Side-chain recognition between an antibody Fv and a DUF2642 protein

A glutamine on a helix of the target meets both chains of the starting antibody Fv, forming hydrogen bonds with the heavy variable domain (VH) and resting against a proline of the light variable domain (VL). The target is a DUF2642 domain-containing protein from the Cyanobacteriota/Melainabacteria group. All structures here are computed, and each effect comes from comparing predicted interfaces rather than from measurement.

Target sequence: MSNVSKERLFLRQWVGERVLVVTVEHGNYSGILTNIVFDQGNRLIYIMLDDKQCLNFDQIIEITLSK

Starting design: VH: QVQLVQSGAEVKKPGASVKVSCKASGYTFTDYLMHWVRQAPGQGLEWMGNIDIEIDHEKYNEKFKGKATMTSDTSASTAYMELSSLRSDDTAVYYCARSSSMIGPSFAYWGQGTTVTVSS VL: DIVMTQSPSTLSASVGDRVTITCKASQSIGHFLAWYQQKPGKAPKLLISDASSLESGVPSRFSGSGSGTEFTLTISSLQPDDFATYFCQQEYKPPLTFGQGTKLEIK

The two are predicted to dock like this:
Amino acid sequence: MSNVSKERLFLRQWVGERVLVVTVEHGNYSGILTNIVFDQGNRLIYIMLDDKQCLNFDQIIEITLSK
Amino acid sequence: QVQLVQSGAEVKKPGASVKVSCKASGYTFTDYLMHWVRQAPGQGLEWMGNIDIEIDHEKYNEKFKGKATMTSDTSASTAYMELSSLRSDDTAVYYCARSSSMIGPSFAYWGQGTTVTVSS
Amino acid sequence: DIVMTQSPSTLSASVGDRVTITCKASQSIGHFLAWYQQKPGKAPKLLISDASSLESGVPSRFSGSGSGTEFTLTISSLQPDDFATYFCQQEYKPPLTFGQGTKLEIK
Repeated sequence: MSNVSKERLFLRQWVGERVLVVTVEHGNYSGILTNIVFDQGNRLIYIMLDDKQCLNFDQIIEITLSK
Repeated sequence: QVQLVQSGAEVKKPGASVKVSCKASGYTFTDYLMHWVRQAPGQGLEWMGNIDIEIDHEKYNEKFKGKATMTSDTSASTAYMELSSLRSDDTAVYYCARSSSMIGPSFAYWGQGTTVTVSS
Repeated sequence: DIVMTQSPSTLSASVGDRVTITCKASQSIGHFLAWYQQKPGKAPKLLISDASSLESGVPSRFSGSGSGTEFTLTISSLQPDDFATYFCQQEYKPPLTFGQGTKLEIK
């Protein structure tokens, strides 16, 4: 049951929504999800919040929609 | 086996509303997005939006914001799409479609379509 | 919005022919592309996902290729059952968009 919320990023449907992101090593970030970046094999590499904060997909534990 | 069964054809007058249902079976209803696609007579396919049933989150094609409202009833394993303030150019076949996987965007399963006819 | 442009709009071919349908995206969509077949009065049927992955139960004469902005659907030896309209669809980001369709007619 781990991390169902971060898999929704593959659908890119949350672009433009405000999110709360929990990362490894006690990271907490909030902002507007502005970009989702994939490699040539359609593997998700990283996301961006507010068009500036990069977060590696491998380091994301949980992402949820917030206001 | 996955099945999506839609409500029957509707004939409406301009200004009315219609609510199309899509009953799902053969899988865990809340695990997948439900998409809605329309096809006007003799025309191509248009994605209208979807609902993430588990979290009750909708994403609409901007063209259909204010026209379409997507909801679900998890106890009945049924998705709904309501079209408001119908006009003659809303005449189309409306499909529900489920993605091939929880995270895959391809539409592997489709309902049979619901014809909505709007005429004066 | 990502515009998907198919060519040709109509294709006439004979049984046994090799046919190719092209789909162009207005921006790079990686490999996020699907192909559908639709017969009159029926819902679309998924043929190919991820540009080249053949859906279960689809005959091996169908194949897909391409990445970025240009994609092709190929039928290696056209059969009578392949009469239909074919649509590409980008799966990269909302709004999900379809090509305008290619009607395949048998000569």

Residues are numbered sequentially along each chain, without an antibody numbering scheme. The glutamine is target Gln13, held by VH Asn50, VH Lys59 and VL Pro94. Each design makes one change to the current lead, which at first is the starting design.

Under VL Phe32Thr, the predicted affinity of this binder moves downward. The phenylalanine, in CDR-L1, lies against target Phe38 and Asn42, whereas the threonine variant cannot be placed on the target with confidence. A small polar side chain probably cannot replace the broad face of the ring, and phenylalanine stays.

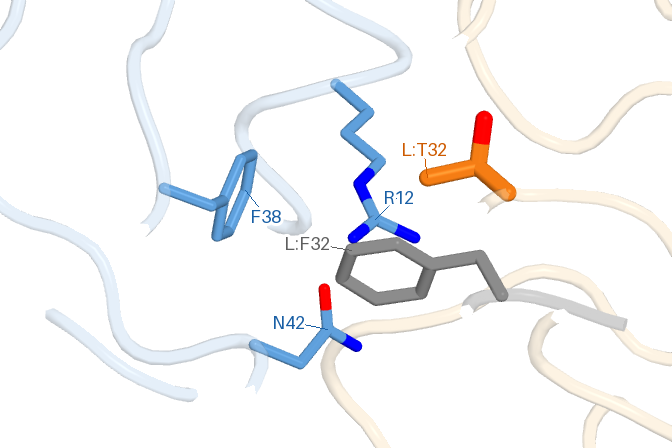
VL Phe32Thr, with the old side chain in gray, the new one in orange, and target Arg12, Phe38 and Asn42 in blue. Here and below, any dashes link polar atoms that lie close in one sampled model; some don't hold up in repeat predictions, and the text doesn't count them.

For the VL Glu91Asp variant, the modelled interface binds about as well as before. The CDR-L3 glutamate has no steady partner, while aspartate forms a salt bridge and a backbone hydrogen bond with target Arg12. VH Ile103 meanwhile loses its packing against target Glu7, which may offset the gain. The change is not kept.

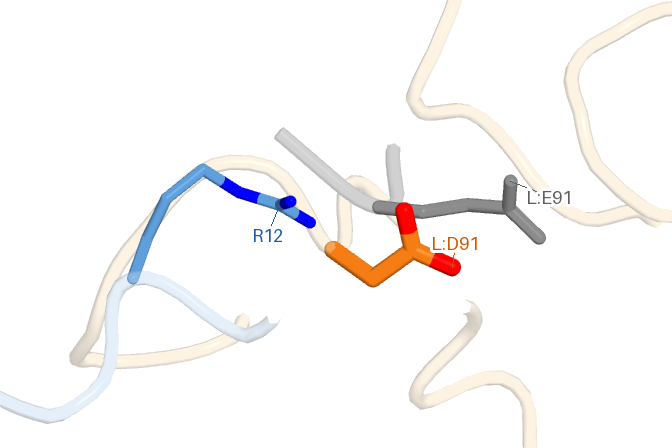
VL Glu91Asp beside target Arg12.

What VH Lys59Ser produces is weaker predicted binding. This CDR-H2 lysine lies along target Gln13 and donates hydrogen bonds to the backbone of Gln13 and Val15. With serine, no reliable binding geometry emerges, presumably because its short side chain cannot reach those carbonyls. Lysine is retained.

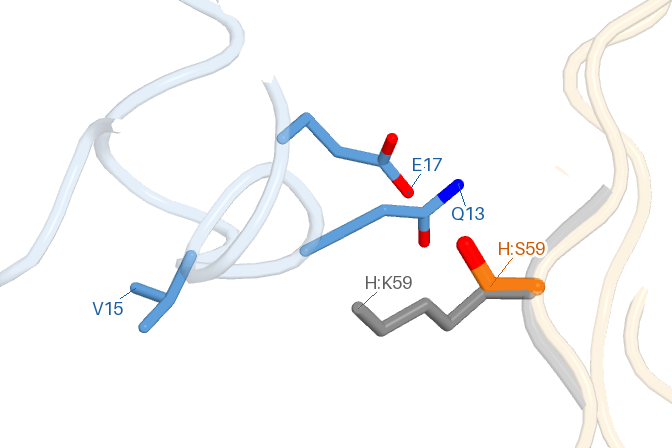
VH Lys59Ser, with the variant laid onto the earlier pose, near target Gln13, Val15 and Glu17.

The VH Pro105Leu variant's engagement with the target is predicted to intensify. Proline in CDR-H3 only grazes target Leu11, but leucine packs against target Arg12, whose long aliphatic stem suits a nonpolar neighbor. Elsewhere, VH His57 gains contact with target Glu17, and VL Tyr92 meets target Phe38 and hydrogen-bonds to the backbone of target Ile36. VH Lys59 gives up its bond to the Gln13 backbone, and VH Ile103 leaves target Glu7 and Phe10. The benefit may therefore reflect a resettled interface as well as the leucine's own contact. This design becomes the current lead.

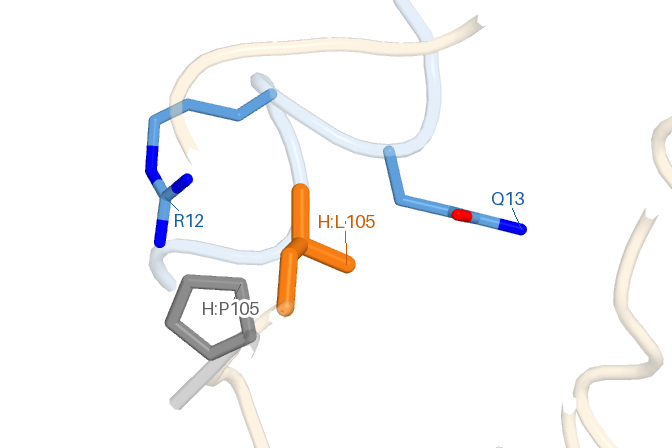
VH Pro105Leu, with the old binder laid onto the new pose, near target Arg12 and Gln13.

Versus the current lead, the VL Phe32Glu variant is expected to be much the weaker binder. The ring now touches target Arg12, Phe38 and Asn42, and glutamate leaves the complex without a dependable pose. A carboxylate might seem a natural partner for the arginine, but it apparently cannot make up for the lost aromatic packing. The change is dropped.

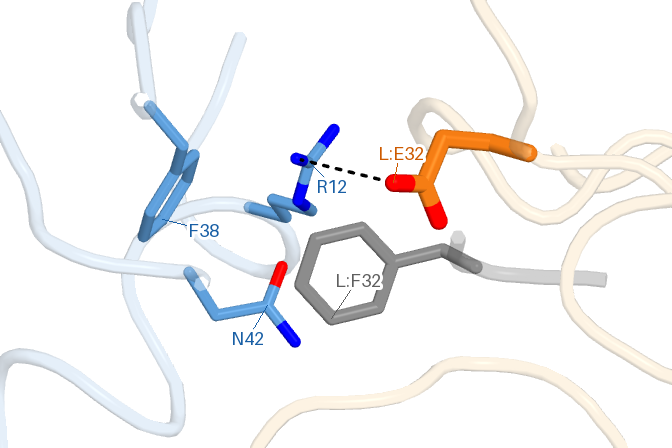
VL Phe32Glu among target Arg12, Phe38 and Asn42.

Given VH Ile103Gly, the model expects improved binding. The CDR-H3 isoleucine rests on target Leu9, while glycine only brushes Leu9 and Phe10. However, VH Leu33 and VH Met102 both gain packing against target Phe10. Removing a branched side chain plausibly gives the loop the room or flexibility to let these residues close around the ring. The glycine joins VH Leu105 in the current lead.

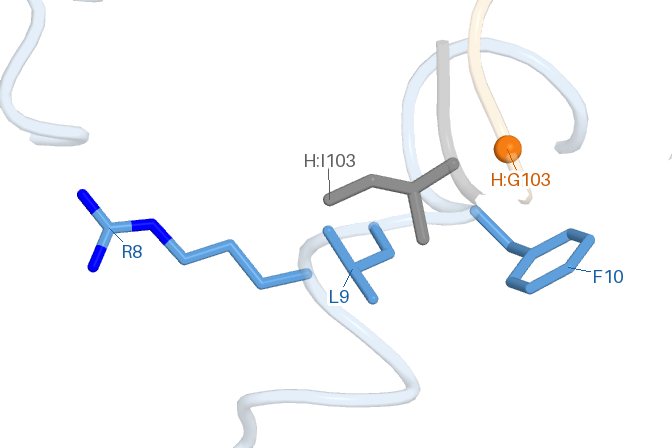
VH Ile103Gly alongside target Arg8, Leu9 and Phe10.

Under VH Ile55Val, computed affinity falls. The CDR-H2 isoleucine just reaches target Leu65, and valine, one carbon smaller, keeps no steady contact. VH Met102 also loses its hold on target Phe10, so the cost may be partly indirect. Isoleucine stays.

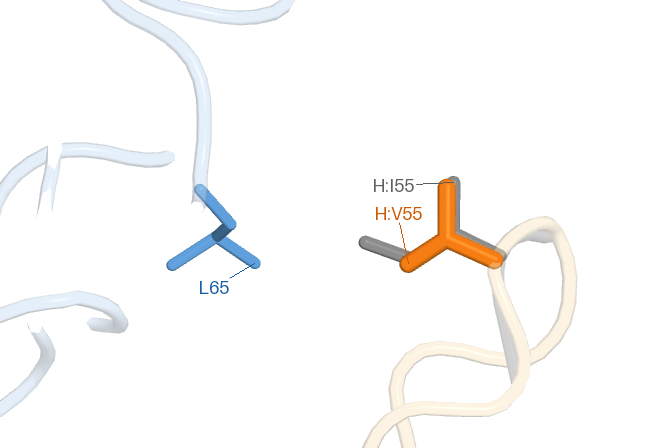
VH Ile55Val near target Leu65.

For the VH Asp52Ser variant, the interface is predicted to bind worse. In the current lead this CDR-H2 aspartate sits against target Phe10, which serine scarcely reaches. Looser packing is a likely cause, and the loss of negative charge near a helix bearing basic residues may contribute. Aspartate is kept.

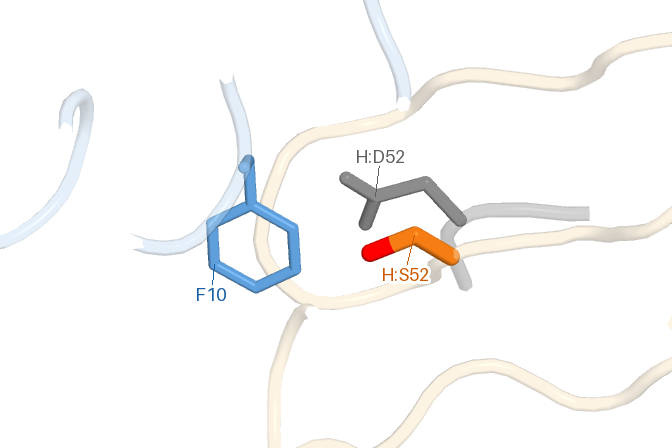
VH Asp52Ser next to target Phe10.

What VH Lys59Tyr produces in the model is far weaker binding. Lysine here packs against target Gln13, hydrogen-bonds to the Val15 backbone and forms a salt bridge with Glu17. The tyrosine variant finds no convincing placement and is set aside. Since small serine also fares poorly, the position seems to need lysine's combination of reach, flexibility and positive charge.

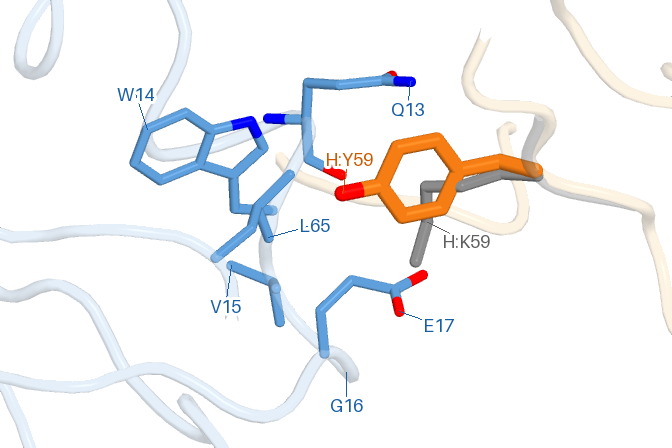
VH Lys59Tyr, with the variant laid onto the earlier pose, near target Gln13 through Glu17 and Leu65.

The VH Leu33Tyr variant's predicted engagement fades sharply. The CDR-H1 leucine fits against Phe10 and Gln13, one turn apart on the target helix, and with tyrosine the arrangement of the complex becomes uncertain. The longer, rigid ring and its hydroxyl probably crowd this spot. Leucine remains.

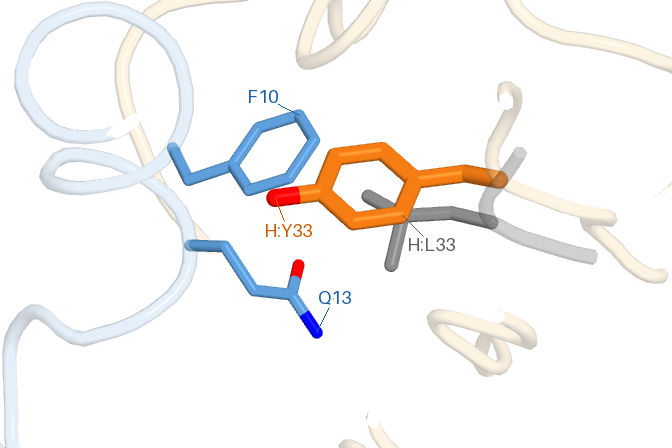
VH Leu33Tyr with target Phe10 and Gln13.

Against the current lead, VH Leu105Phe is modelled as the weaker binder. Leucine contacts target Arg12, while phenylalanine contacts both Arg12 and Gln13, and VL Tyr92 regains a backbone hydrogen bond to Arg12 that was lost with VH Ile103Gly. These added contacts do not explain the decline. Leucine is carried forward.

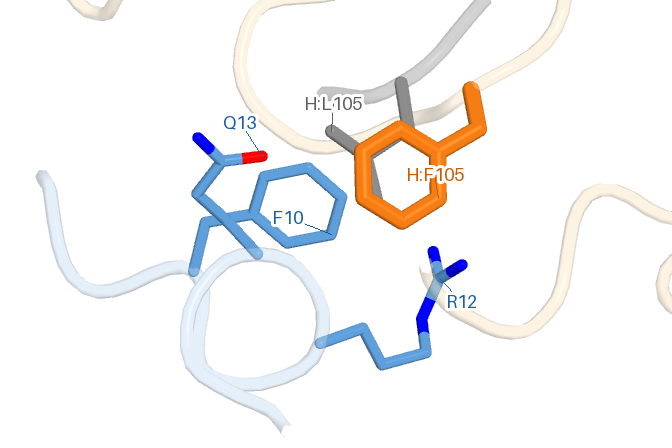
VH Leu105Phe among target Phe10, Arg12 and Gln13.

Given VL Pro94Gln, the model expects greatly diminished binding. The CDR-L3 proline lies against target Gln13, and the glutamine variant has no well-defined position on the target. Proline likely supplies both a compact packing surface and a restraint on the loop, neither of which a flexible polar side chain offers. It stays in place.

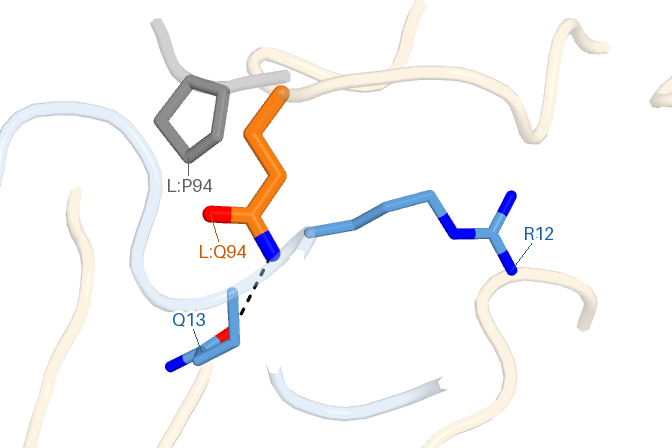
VL Pro94Gln beside target Arg12 and Gln13.

Under VL Phe32Asp, predicted affinity drops steeply. Phenylalanine packs against target Arg12 and Phe38 in the current lead, whereas aspartate yields no trustworthy complex and is discarded. Taken with threonine and glutamate, it suggests that this patch calls for a broad nonpolar surface.

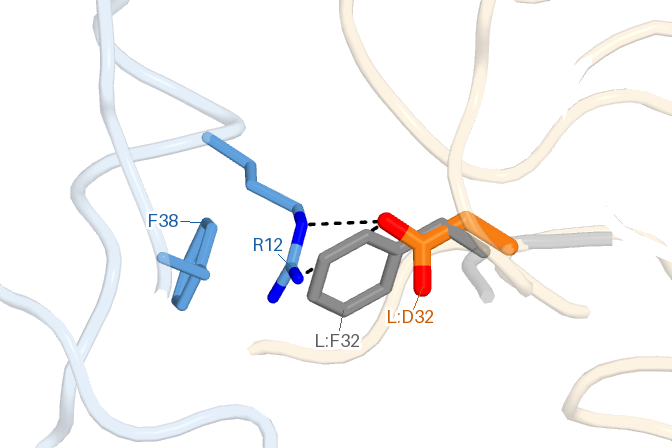
VL Phe32Asp with target Arg12 and Phe38.

For the VL His31Ser variant, the computed interface binds much as before. The CDR-L1 histidine makes only glancing contact with target Asn42, and serine forms a hydrogen bond to it. A bond to this loop residue may do little more than replace one to water. The current lead keeps histidine.

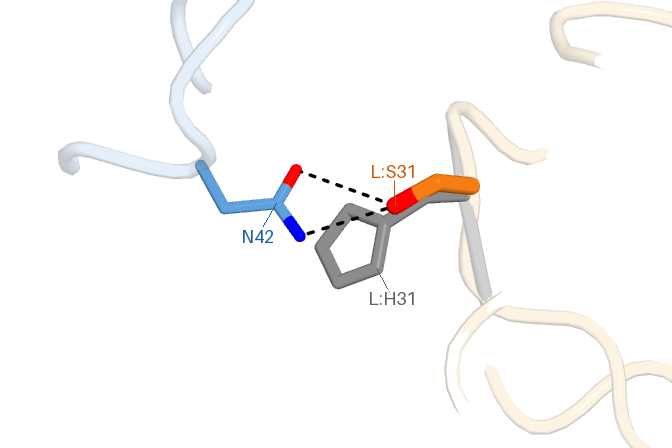
VL His31Ser near target Asn42.

What VL Gly30Phe produces is far tighter predicted binding. The CDR-L1 glycine makes no lasting contact, but phenylalanine lies against Val37 and Phe38 on a target strand. The ring probably buries hydrophobic surface that glycine leaves open, extending the patch covered by VL Phe32. This design becomes the current lead.

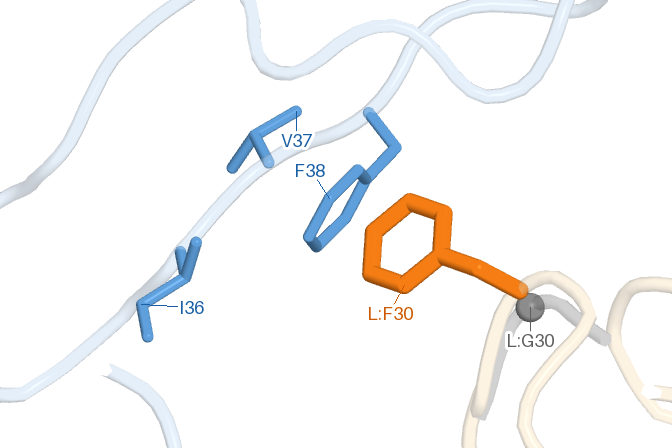
VL Gly30Phe alongside target Ile36, Val37 and Phe38.

The best design overall carries VH Pro105Leu, VH Ile103Gly and VL Gly30Phe. Its interface is modelled with confidence, and it is predicted to bind far better than the starting design.

Final design: VH: QVQLVQSGAEVKKPGASVKVSCKASGYTFTDYLMHWVRQAPGQGLEWMGNIDIEIDHEKYNEKFKGKATMTSDTSASTAYMELSSLRSDDTAVYYCARSSSMGGLSFAYWGQGTTVTVSS VL: DIVMTQSPSTLSASVGDRVTITCKASQSIFHFLAWYQQKPGKAPKLLISDASSLESGVPSRFSGSGSGTEFTLTISSLQPDDFATYFCQQEYKPPLTFGQGTKLEIK

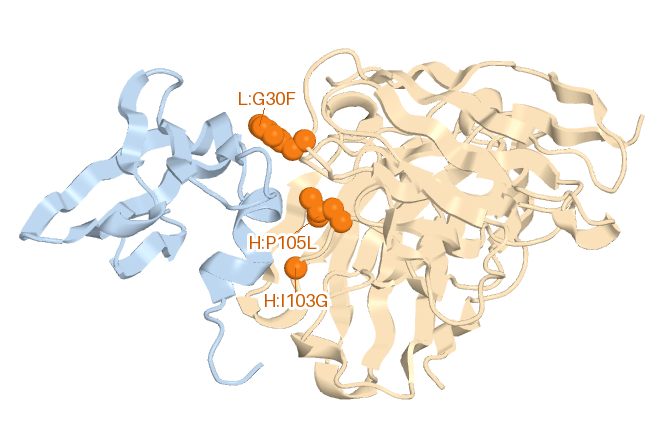
The whole final complex, with the target in pale blue, the binder in pale orange and the side chains that differ from the start as orange spheres.

Against this target, the predictions favor aromatic cover for the strand around Phe38, supplied by phenylalanines at VL 30 and VL 32. Along the target helix they favor moderately sized nonpolar side chains: VH Leu33 on Phe10 and Gln13, VH Met102 on Leu9 and Phe10, VH Leu105 on Arg12 and Gln13, and VL Pro94 on Gln13. Glycine is preferred to isoleucine at VH 103, apparently because it lets other residues pack.

Among the polar contacts, the predictions favor a long, positive side chain at VH 59, reaching the backbone of target Val15 and the carboxylate of Glu17. In the final model, VH Asn50 hydrogen-bonds to target Gln13, while VH Asp52 and Glu54 pair with target Lys6 and VH Ile55 packs against it. The changes to avoid are polar or acidic residues at VL 32, aromatic bulk at VH 33, 59 or 105, shorter side chains at VH 52, 55 or 59, and loss of the proline at VL 94. An extra hydrogen bond or salt bridge at VL 31 or VL 91 brings no clear predicted gain.